# Side-chain substitutions at the interface of a minibinder with DinB

The target was the damage-inducible protein DinB from Alicyclobacillaceae, possibly a single domain of it, with the sequence: MIQEVSDLYALLTAVHESIDNMLNDLTDGQWLKKPFPNFNNVASVVDHITRVEKKFLSGIEGALLETNPGEPFKVEQWDLFAIRQAWAASLPYARQVLTKVTLEDLTDPGMKLGIGELNKRQLISYTIAHATHHRGQIPLIKKLLG

The starting design was a 63-residue minibinder: DDELLKGLSKEQVLEIFKAAVRFLRNNPDTNSPAYKQAEKILQSIIDRYGYDEDFAKILDELQ

Here is the predicted structure of the unmutated complex.
């Protein structure tokens, strides 16, 4: 793994560890509980982060997977076992994808998003930014639960 | 969608956040248009701002 990408992977790892620390004290009931009837729960946020990471990382390797990142916010049931398993698999998948990235790859097109067309360098950074943004929502949801 | 927050200062958004949380906690009619609008507003604020100390402080004050 080239140094630039290794540093970004280390940052993504730190974000995942920070999220895990926020999740460690939650019961299954607290994962699923909505602060209000139509509000996002912790499970939906974690599932969303996982689906977005898989989508963005697939774009770096040229696969362009559809993961339906908005779907967790539209359903009424969340499979916690599947969500936790997919979340735990996200860093191993990131490592597998990023270990293959060369310096020349980083300027290649990555993905067209609402914020613009991102090259692979930008898409790696945006994967971290997206996870960090949703990481920030978790403490607020926990406080709303009371 | 941040259309609901367009043109508002952070101070105005903080007051709307506080009012929305109070309304949702105190209103039993969860299917009313007013309740659904308050949920949509609150969700939009959280989606836009993520972690923010000022919103966390408001939630602590409302405990």
């Amino acid at each position: 793994m080239i140094q630039e990408v290794s540093d970004l992977y280390a940052l993504l790892t730190a974000v995942h560890e920070s999220i895990d620390n926020m999740l460690n004290d939650l019961t299954d009931g607290q994962w699923l509980k909505k602060p209000f009837p139509n509000f996002n729960n912790v499970a939906s946020v974690v599932d969303h982060i996982t689906r977005v990471e898989k989508k963005f990382l697939s774009g770096i390797e040229g696969a362009l997977l559809e993961t339906n990142p908005g779907e967790p916010f539209k359903v009424e049931q969340w499979d916690l076992f599947a969500i936790r398993q997919a979340w735990a698999a996200s860093l191993p998948y990131a490592r597998q994808v990023l270990t293959k990235v060369t310096l020349e790859d980083l300027t290649d097109p990555g993905m067209k998003l609402g914020i613009g067309e991102l090259n692979k360098r930008q898409l790696i950074s945006y994967t971290i930014a997206h996870a960090t943004h949703h990481r920030g929502q978790i403490p607020l949801i926990k406080k709303l639960l009371g | 969608d941040d259309e609901l927050l367009k043109g508002l200062s952070k101070e105005q958004v903080l007051e709307i956040f506080k009012a929305a949380v109070r309304f949702l906690r105190n209103n039993p009619d969860t299917n009313s248009p007013a309740y659904k609008q308050a949920e949509k507003i609150l969700q939009s604020i959280i989606d836009r701002y993520g972690y923010d100390e000022d919103f966390a402080k408001i939630l602590d004050e409302l405990q």

The site combined a target loop, from Phe36 to Asn40, with a largely helical target stretch from Thr132 to Gly146. The binder faced it with three helices and their adjoining loops. All structures and binding effects reported here were predicted, and none was measured.

Each round introduced one substitution into the parent sequence, the best design up to that point, and only improvements were carried forward. Target residues are identified as such; all others belong to the binder.

## Helix 2 and the C-terminal end

The first round changed Gln43 to Leu. In helix 2, the glutamine had rested against target Phe39 and hydrogen-bonded to the backbone and side chain of target Asn40. If this substitution were made, binding would probably be little changed. Leucine kept the packing but lost the hydrogen bonds, which suggested that they contributed little net stability.

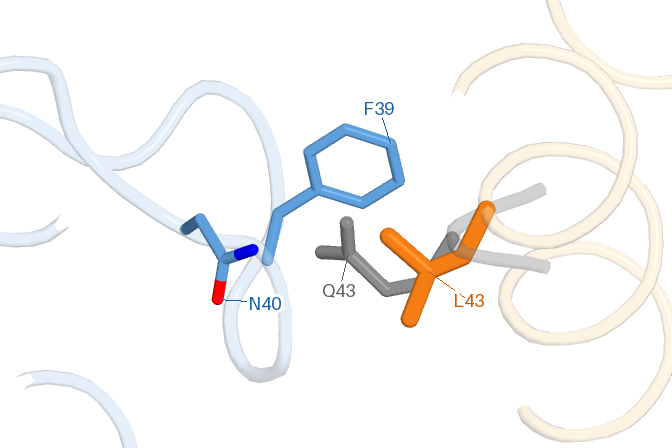
Gln43 to Leu beside target Phe39 and Asn40, with the old side chain in gray, the new one in orange and target residues in blue. Each close-up shows one of several predicted models, with close polar atoms joined by dashes; the text goes by what most predictions agree on, which may be fewer bonds.

Leu59 to Tyr altered a helix 3 residue that had lain against target Leu140, Lys143 and Leu144. The mutant was classified as reducing predicted affinity. It could not be placed reliably on the target, so its contacts were unknown; the larger, more polar ring may have fitted this space poorly.

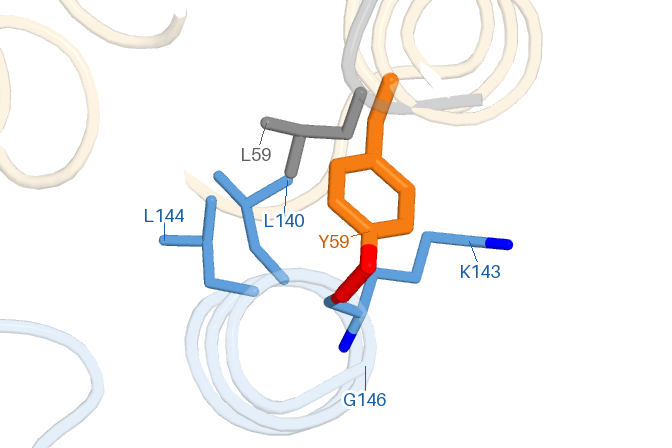
Leu59 to Tyr, with target Leu140, Lys143, Leu144 and Gly146.

Gln63 to Asn shortened the C-terminal residue, which had made no persistent contact with the target. An improvement in predicted affinity was logged, and the variant became the parent sequence. Asparagine hydrogen-bonded to the backbone of target Lys143, perhaps because its shorter side chain held the amide in a more suitable position.

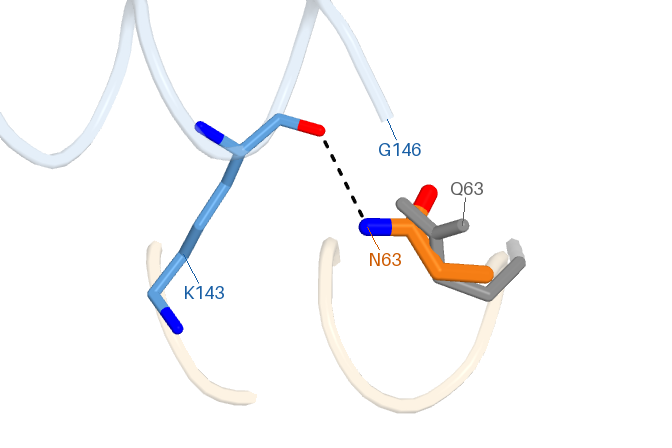
Gln63 to Asn, with target Lys143 and Gly146.

Glu39 to Gln removed a charge from helix 2, where the glutamate had touched target Phe36 and Asn38 and hydrogen-bonded to the latter's backbone and side chain. With this change, binding would probably be compromised. Glutamine bonded instead to the backbone of target Pro37, apparently a poor exchange for the carboxylate's hold on target Asn38.

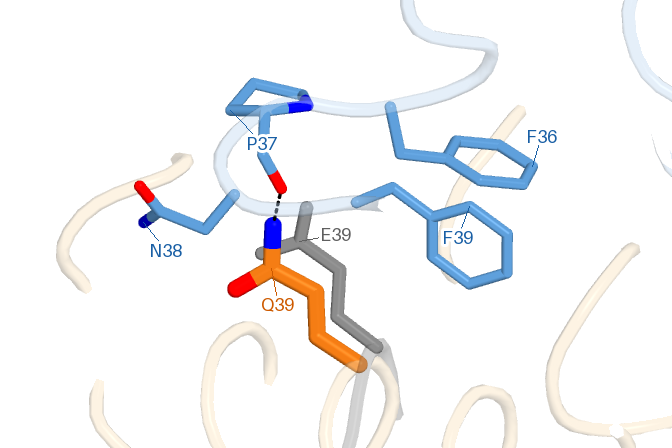
Glu39 to Gln, with target Phe36, Pro37, Asn38 and Phe39.

Further along helix 2 came Ile46 to Leu. The isoleucine had contacted target Phe39 and Gln137, and its backbone had hydrogen-bonded to the latter. The prediction classed this mutant as affinity-neutral. Leucine lost the packing against target Gln137 but kept the rest. Meanwhile, Asp47 gained a hydrogen bond to target Gln137 and Phe55 met target Leu140, possibly offsetting the loss.

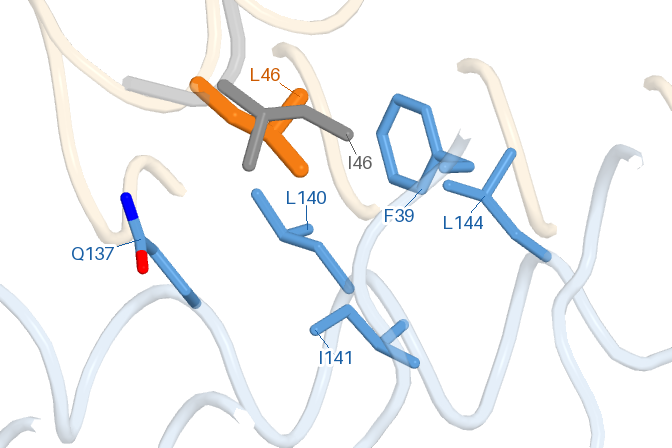
Ile46 to Leu, with target Phe39, Gln137, Leu140, Ile141 and Leu144.

Gln43 to Phe placed a ring where glutamine had touched target Phe39 and bonded to the backbone of target Asn40. Computed affinity was logged as roughly maintained. Like leucine, phenylalanine contacted only target Phe39, so aromatic bulk seemed to offer no advantage.

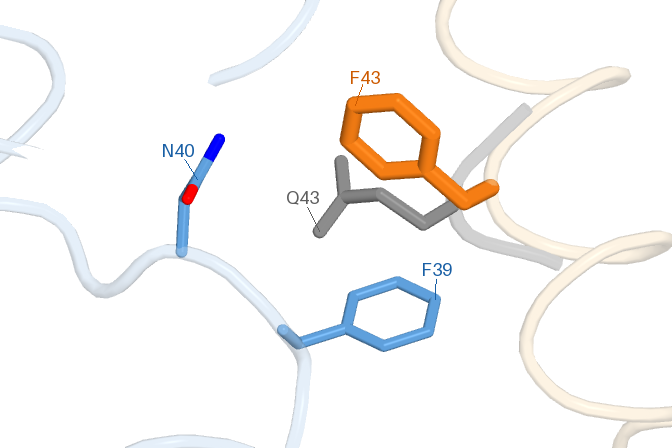
Gln43 to Phe, with target Phe39 and Asn40.

## Helix 2 and the following loop

Tyr51 to Asp replaced a loop residue that had leaned on target Gly136 and Pro139, with a main-chain hydrogen bond to that glycine. Were this substitution made, binding would probably stay about the same. Aspartate remained against target Gly136 and formed a salt bridge with target Arg135, while Phe55 reached target Leu140. These gains may have balanced the loss of the ring.

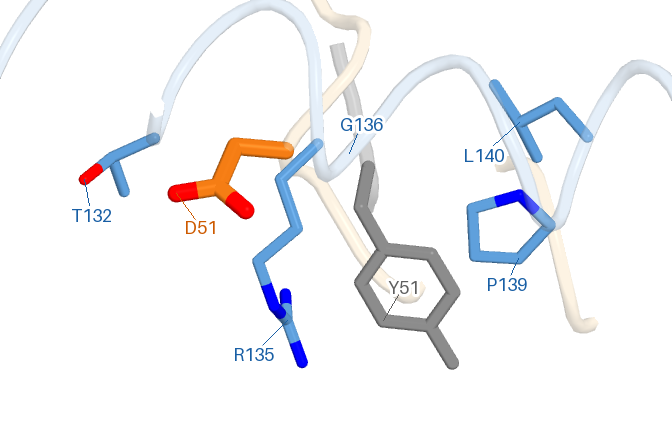
Tyr51 to Asp, with target Thr132, Arg135, Gly136, Pro139 and Leu140.

Gln43 to Glu introduced a charge at the position that had contacted target Phe39 and the backbone of target Asn40. The mutant's predicted classification was affinity-neutral. Glutamate retained only the contact with target Phe39, again implying that the hydrogen bonding was dispensable. Gln43 stayed in the parent sequence.

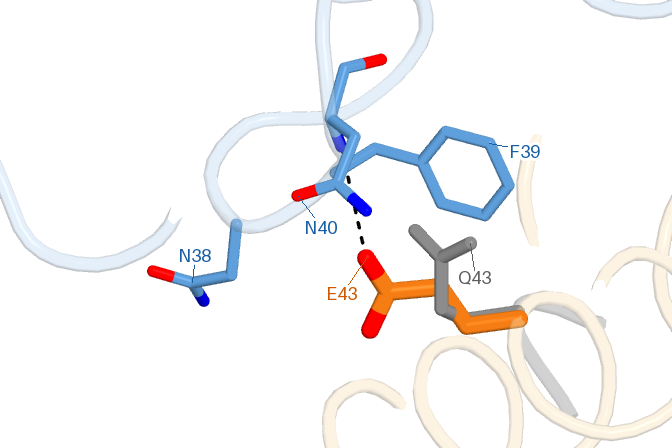
Gln43 to Glu, with target Asn38, Phe39 and Asn40.

Gly50 to Pro changed a loop residue that had only grazed target His133, Gly136, Gln137 and Leu140. A large gain in predicted affinity was logged, and Pro50 joined Asn63 in the parent sequence. The proline ring settled against target His133 and Gly136, and Asp47 gained a hydrogen bond to target Gln137. Proline may have both filled space beside the target helix and stiffened the loop, lowering the cost of ordering it.

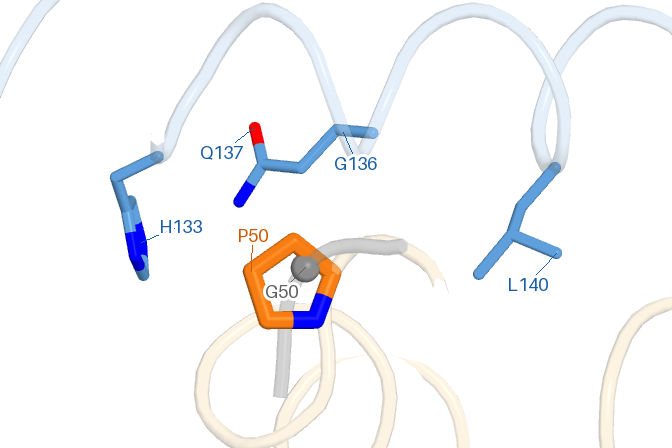
Gly50 to Pro, with target His133, Gly136, Gln137 and Leu140.

## The contact faces of helices 1 and 3

Arg25 to Lys preserved a positive charge in helix 1, where arginine had lain against target Phe36 and hydrogen-bonded to the backbone of target Leu144. If this exchange were made, binding would probably be severely compromised. Lysine made no lasting target contact, although Gln43 gained a bond to the backbone of target Asn40. Bridging the two parts of the site appeared to require arginine's reach and flat guanidinium group.

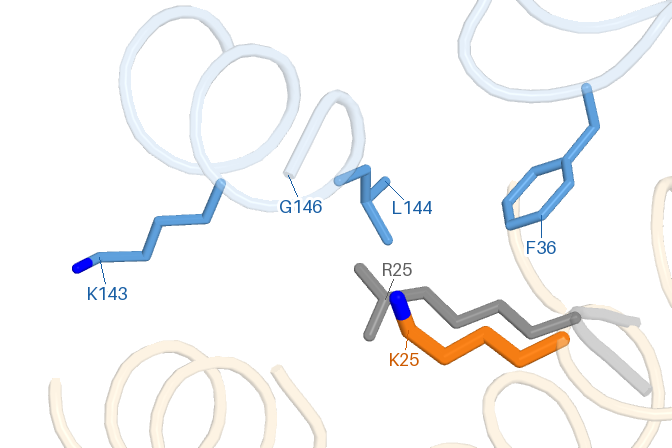
Arg25 to Lys, with target Phe36, Lys143, Leu144 and Gly146.

Leu24 to Met altered the neighboring residue, which had also touched target Phe36. The prediction classed the mutant as strongly affinity-reducing. Methionine reached both target Phe36 and Phe39, while Tyr51 lost its main-chain bond to target Gly136. The contacts did not readily explain so large an effect, though methionine's greater flexibility may have contributed.

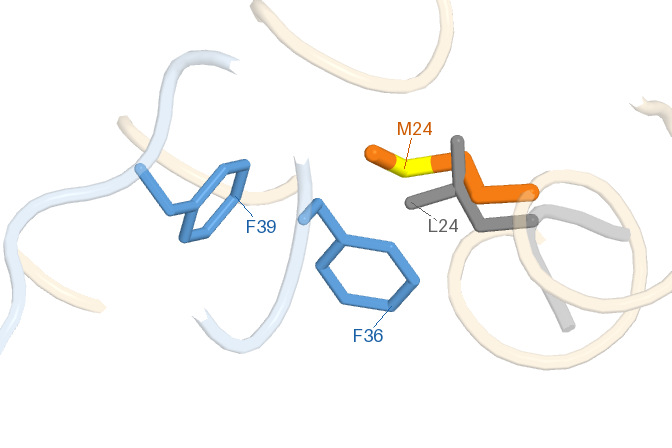
Leu24 to Met, with target Phe36 and Phe39.

Ala56 to His enlarged a helix 3 residue that had rested against target Lys143. Modelled affinity was logged as greatly improved, and His56 entered the parent sequence. Histidine lay against target Pro139 and Leu140 and hydrogen-bonded to target Lys143, so its ring plausibly suited this partly nonpolar, partly polar surface.

Nearby rearrangements may also have mattered. Tyr51 gained packing on target Thr132 and hydrogen bonds to that residue's backbone and to target Arg135, while giving up target Pro139 and its main-chain bond to target Gly136. Leu59 lost contact with target Leu140.

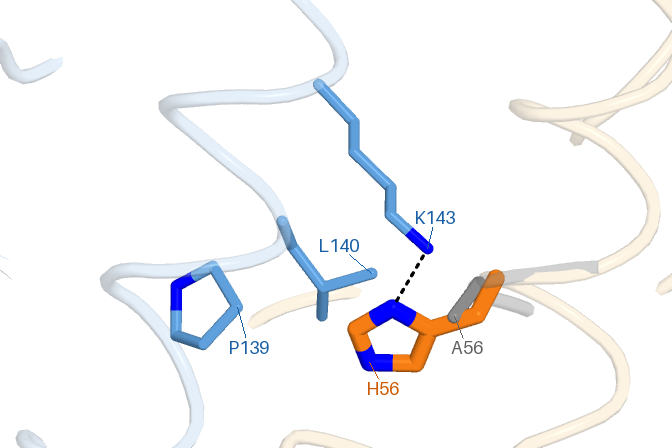
Ala56 to His, with target Pro139, Leu140 and Lys143.

## Contacts along the target loop and helix

Glu39 to Gln was repeated in the updated parent sequence, where glutamate still touched target Phe36 and Asn38 and hydrogen-bonded to the latter. Here too, binding would probably be compromised by the change. Glutamine merely brushed the target loop. New contacts of Pro50 with target Gln137 and of Leu59 with target Leu140 apparently failed to compensate.

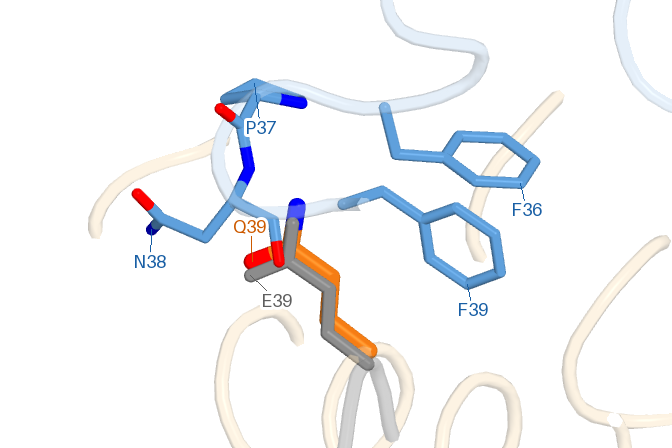
Glu39 to Gln, with target Phe36, Pro37, Asn38 and Phe39.

Tyr51 to Gln replaced a residue that by then lay against target Thr132 and Gly136, hydrogen-bonding to their backbones and to target Arg135. This mutant was classified as lowering computed affinity. Glutamine kept only the bond to target Thr132. Elsewhere, Gln43 switched from the side chain of target Asn40 to its backbone, and Pro50 and Leu59 reached target Gln137 and Leu140, respectively. Unlike aspartate earlier, glutamine offered no salt bridge in exchange for the ring, which might explain the difference, although the parent sequence had also changed.

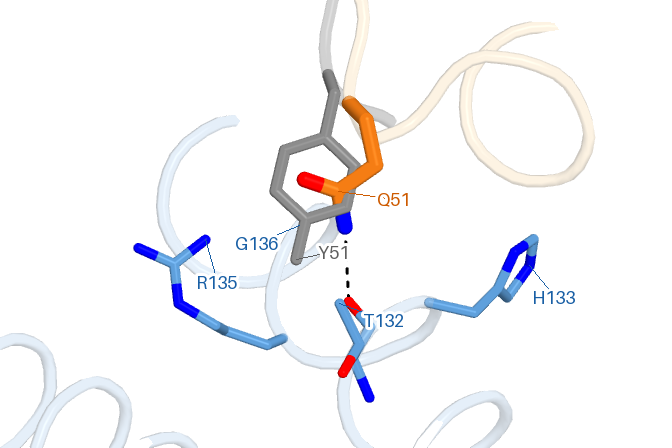
Tyr51 to Gln, with target Thr132, His133, Arg135 and Gly136.

Leu42 to Tyr enlarged a helix 2 residue nestled among target Phe36, Phe39 and Leu144. A large drop in predicted affinity was logged. No dependable bound arrangement emerged, so crowding of this hydrophobic cluster by the phenol ring remained only a plausible explanation.

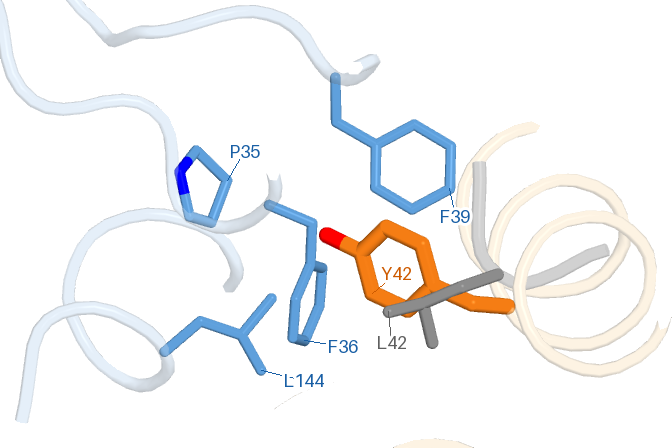
Leu42 to Tyr, with target Pro35, Phe36, Phe39 and Leu144.

Glu39 to Asp shortened the acidic side chain that had touched target Phe36 and hydrogen-bonded to target Asn38. If this substitution were made, binding would probably be largely unaffected, and Glu39 was therefore retained. Aspartate still contacted target Asn38 and bonded to its backbone. Gln43 gained a bond to that backbone, Asp47 bonded to target His133, and Leu59 regained target Leu140. Set beside the glutamine results, this suggested that the carboxylate mattered more than side-chain length.

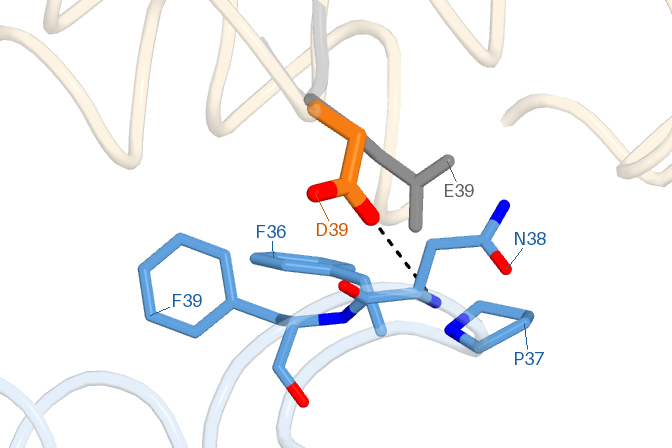
Glu39 to Asp, with target Phe36, Pro37, Asn38 and Phe39.

## The interface as a whole

The best design combined Gln63 to Asn, Gly50 to Pro and Ala56 to His, and was predicted to bind far better than the starting design. Its sequence was: DDELLKGLSKEQVLEIFKAAVRFLRNNPDTNSPAYKQAEKILQSIIDRYPYDEDFHKILDELN

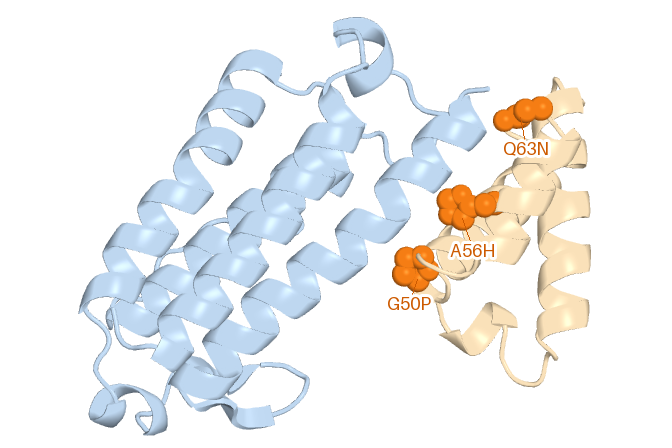
The final complex, with the target in pale blue, the binder in pale orange and the side chains that differ from the start as orange spheres.

Around target Phe36, Phe39 and Leu144, the predictions favored leucines at binder positions 24, 42 and 59, with Arg25 spanning the target's loop and helix. They favored a carboxylate at position 39, facing target Asn38. Position 43 accepted amide, acidic, aliphatic and aromatic side chains, and position 46 accepted isoleucine or leucine.

Along the target helix, the largest predicted gains came from replacing small residues with rings: proline at position 50 against target His133 and Gly136, and histidine at 56 against target Pro139, Leu140 and Lys143. Asparagine at 63 added a bond to the target backbone. Position 51 was best served by a side chain able to engage target Arg135, either tyrosine or, in an earlier parent sequence, aspartate.

The predictions disfavored tyrosine in place of Leu42 or Leu59, and glutamine at 39 or 51. They also argued against assuming that conservative exchanges are safe, since Leu24 to Met and Arg25 to Lys were among the most damaging to modelled binding.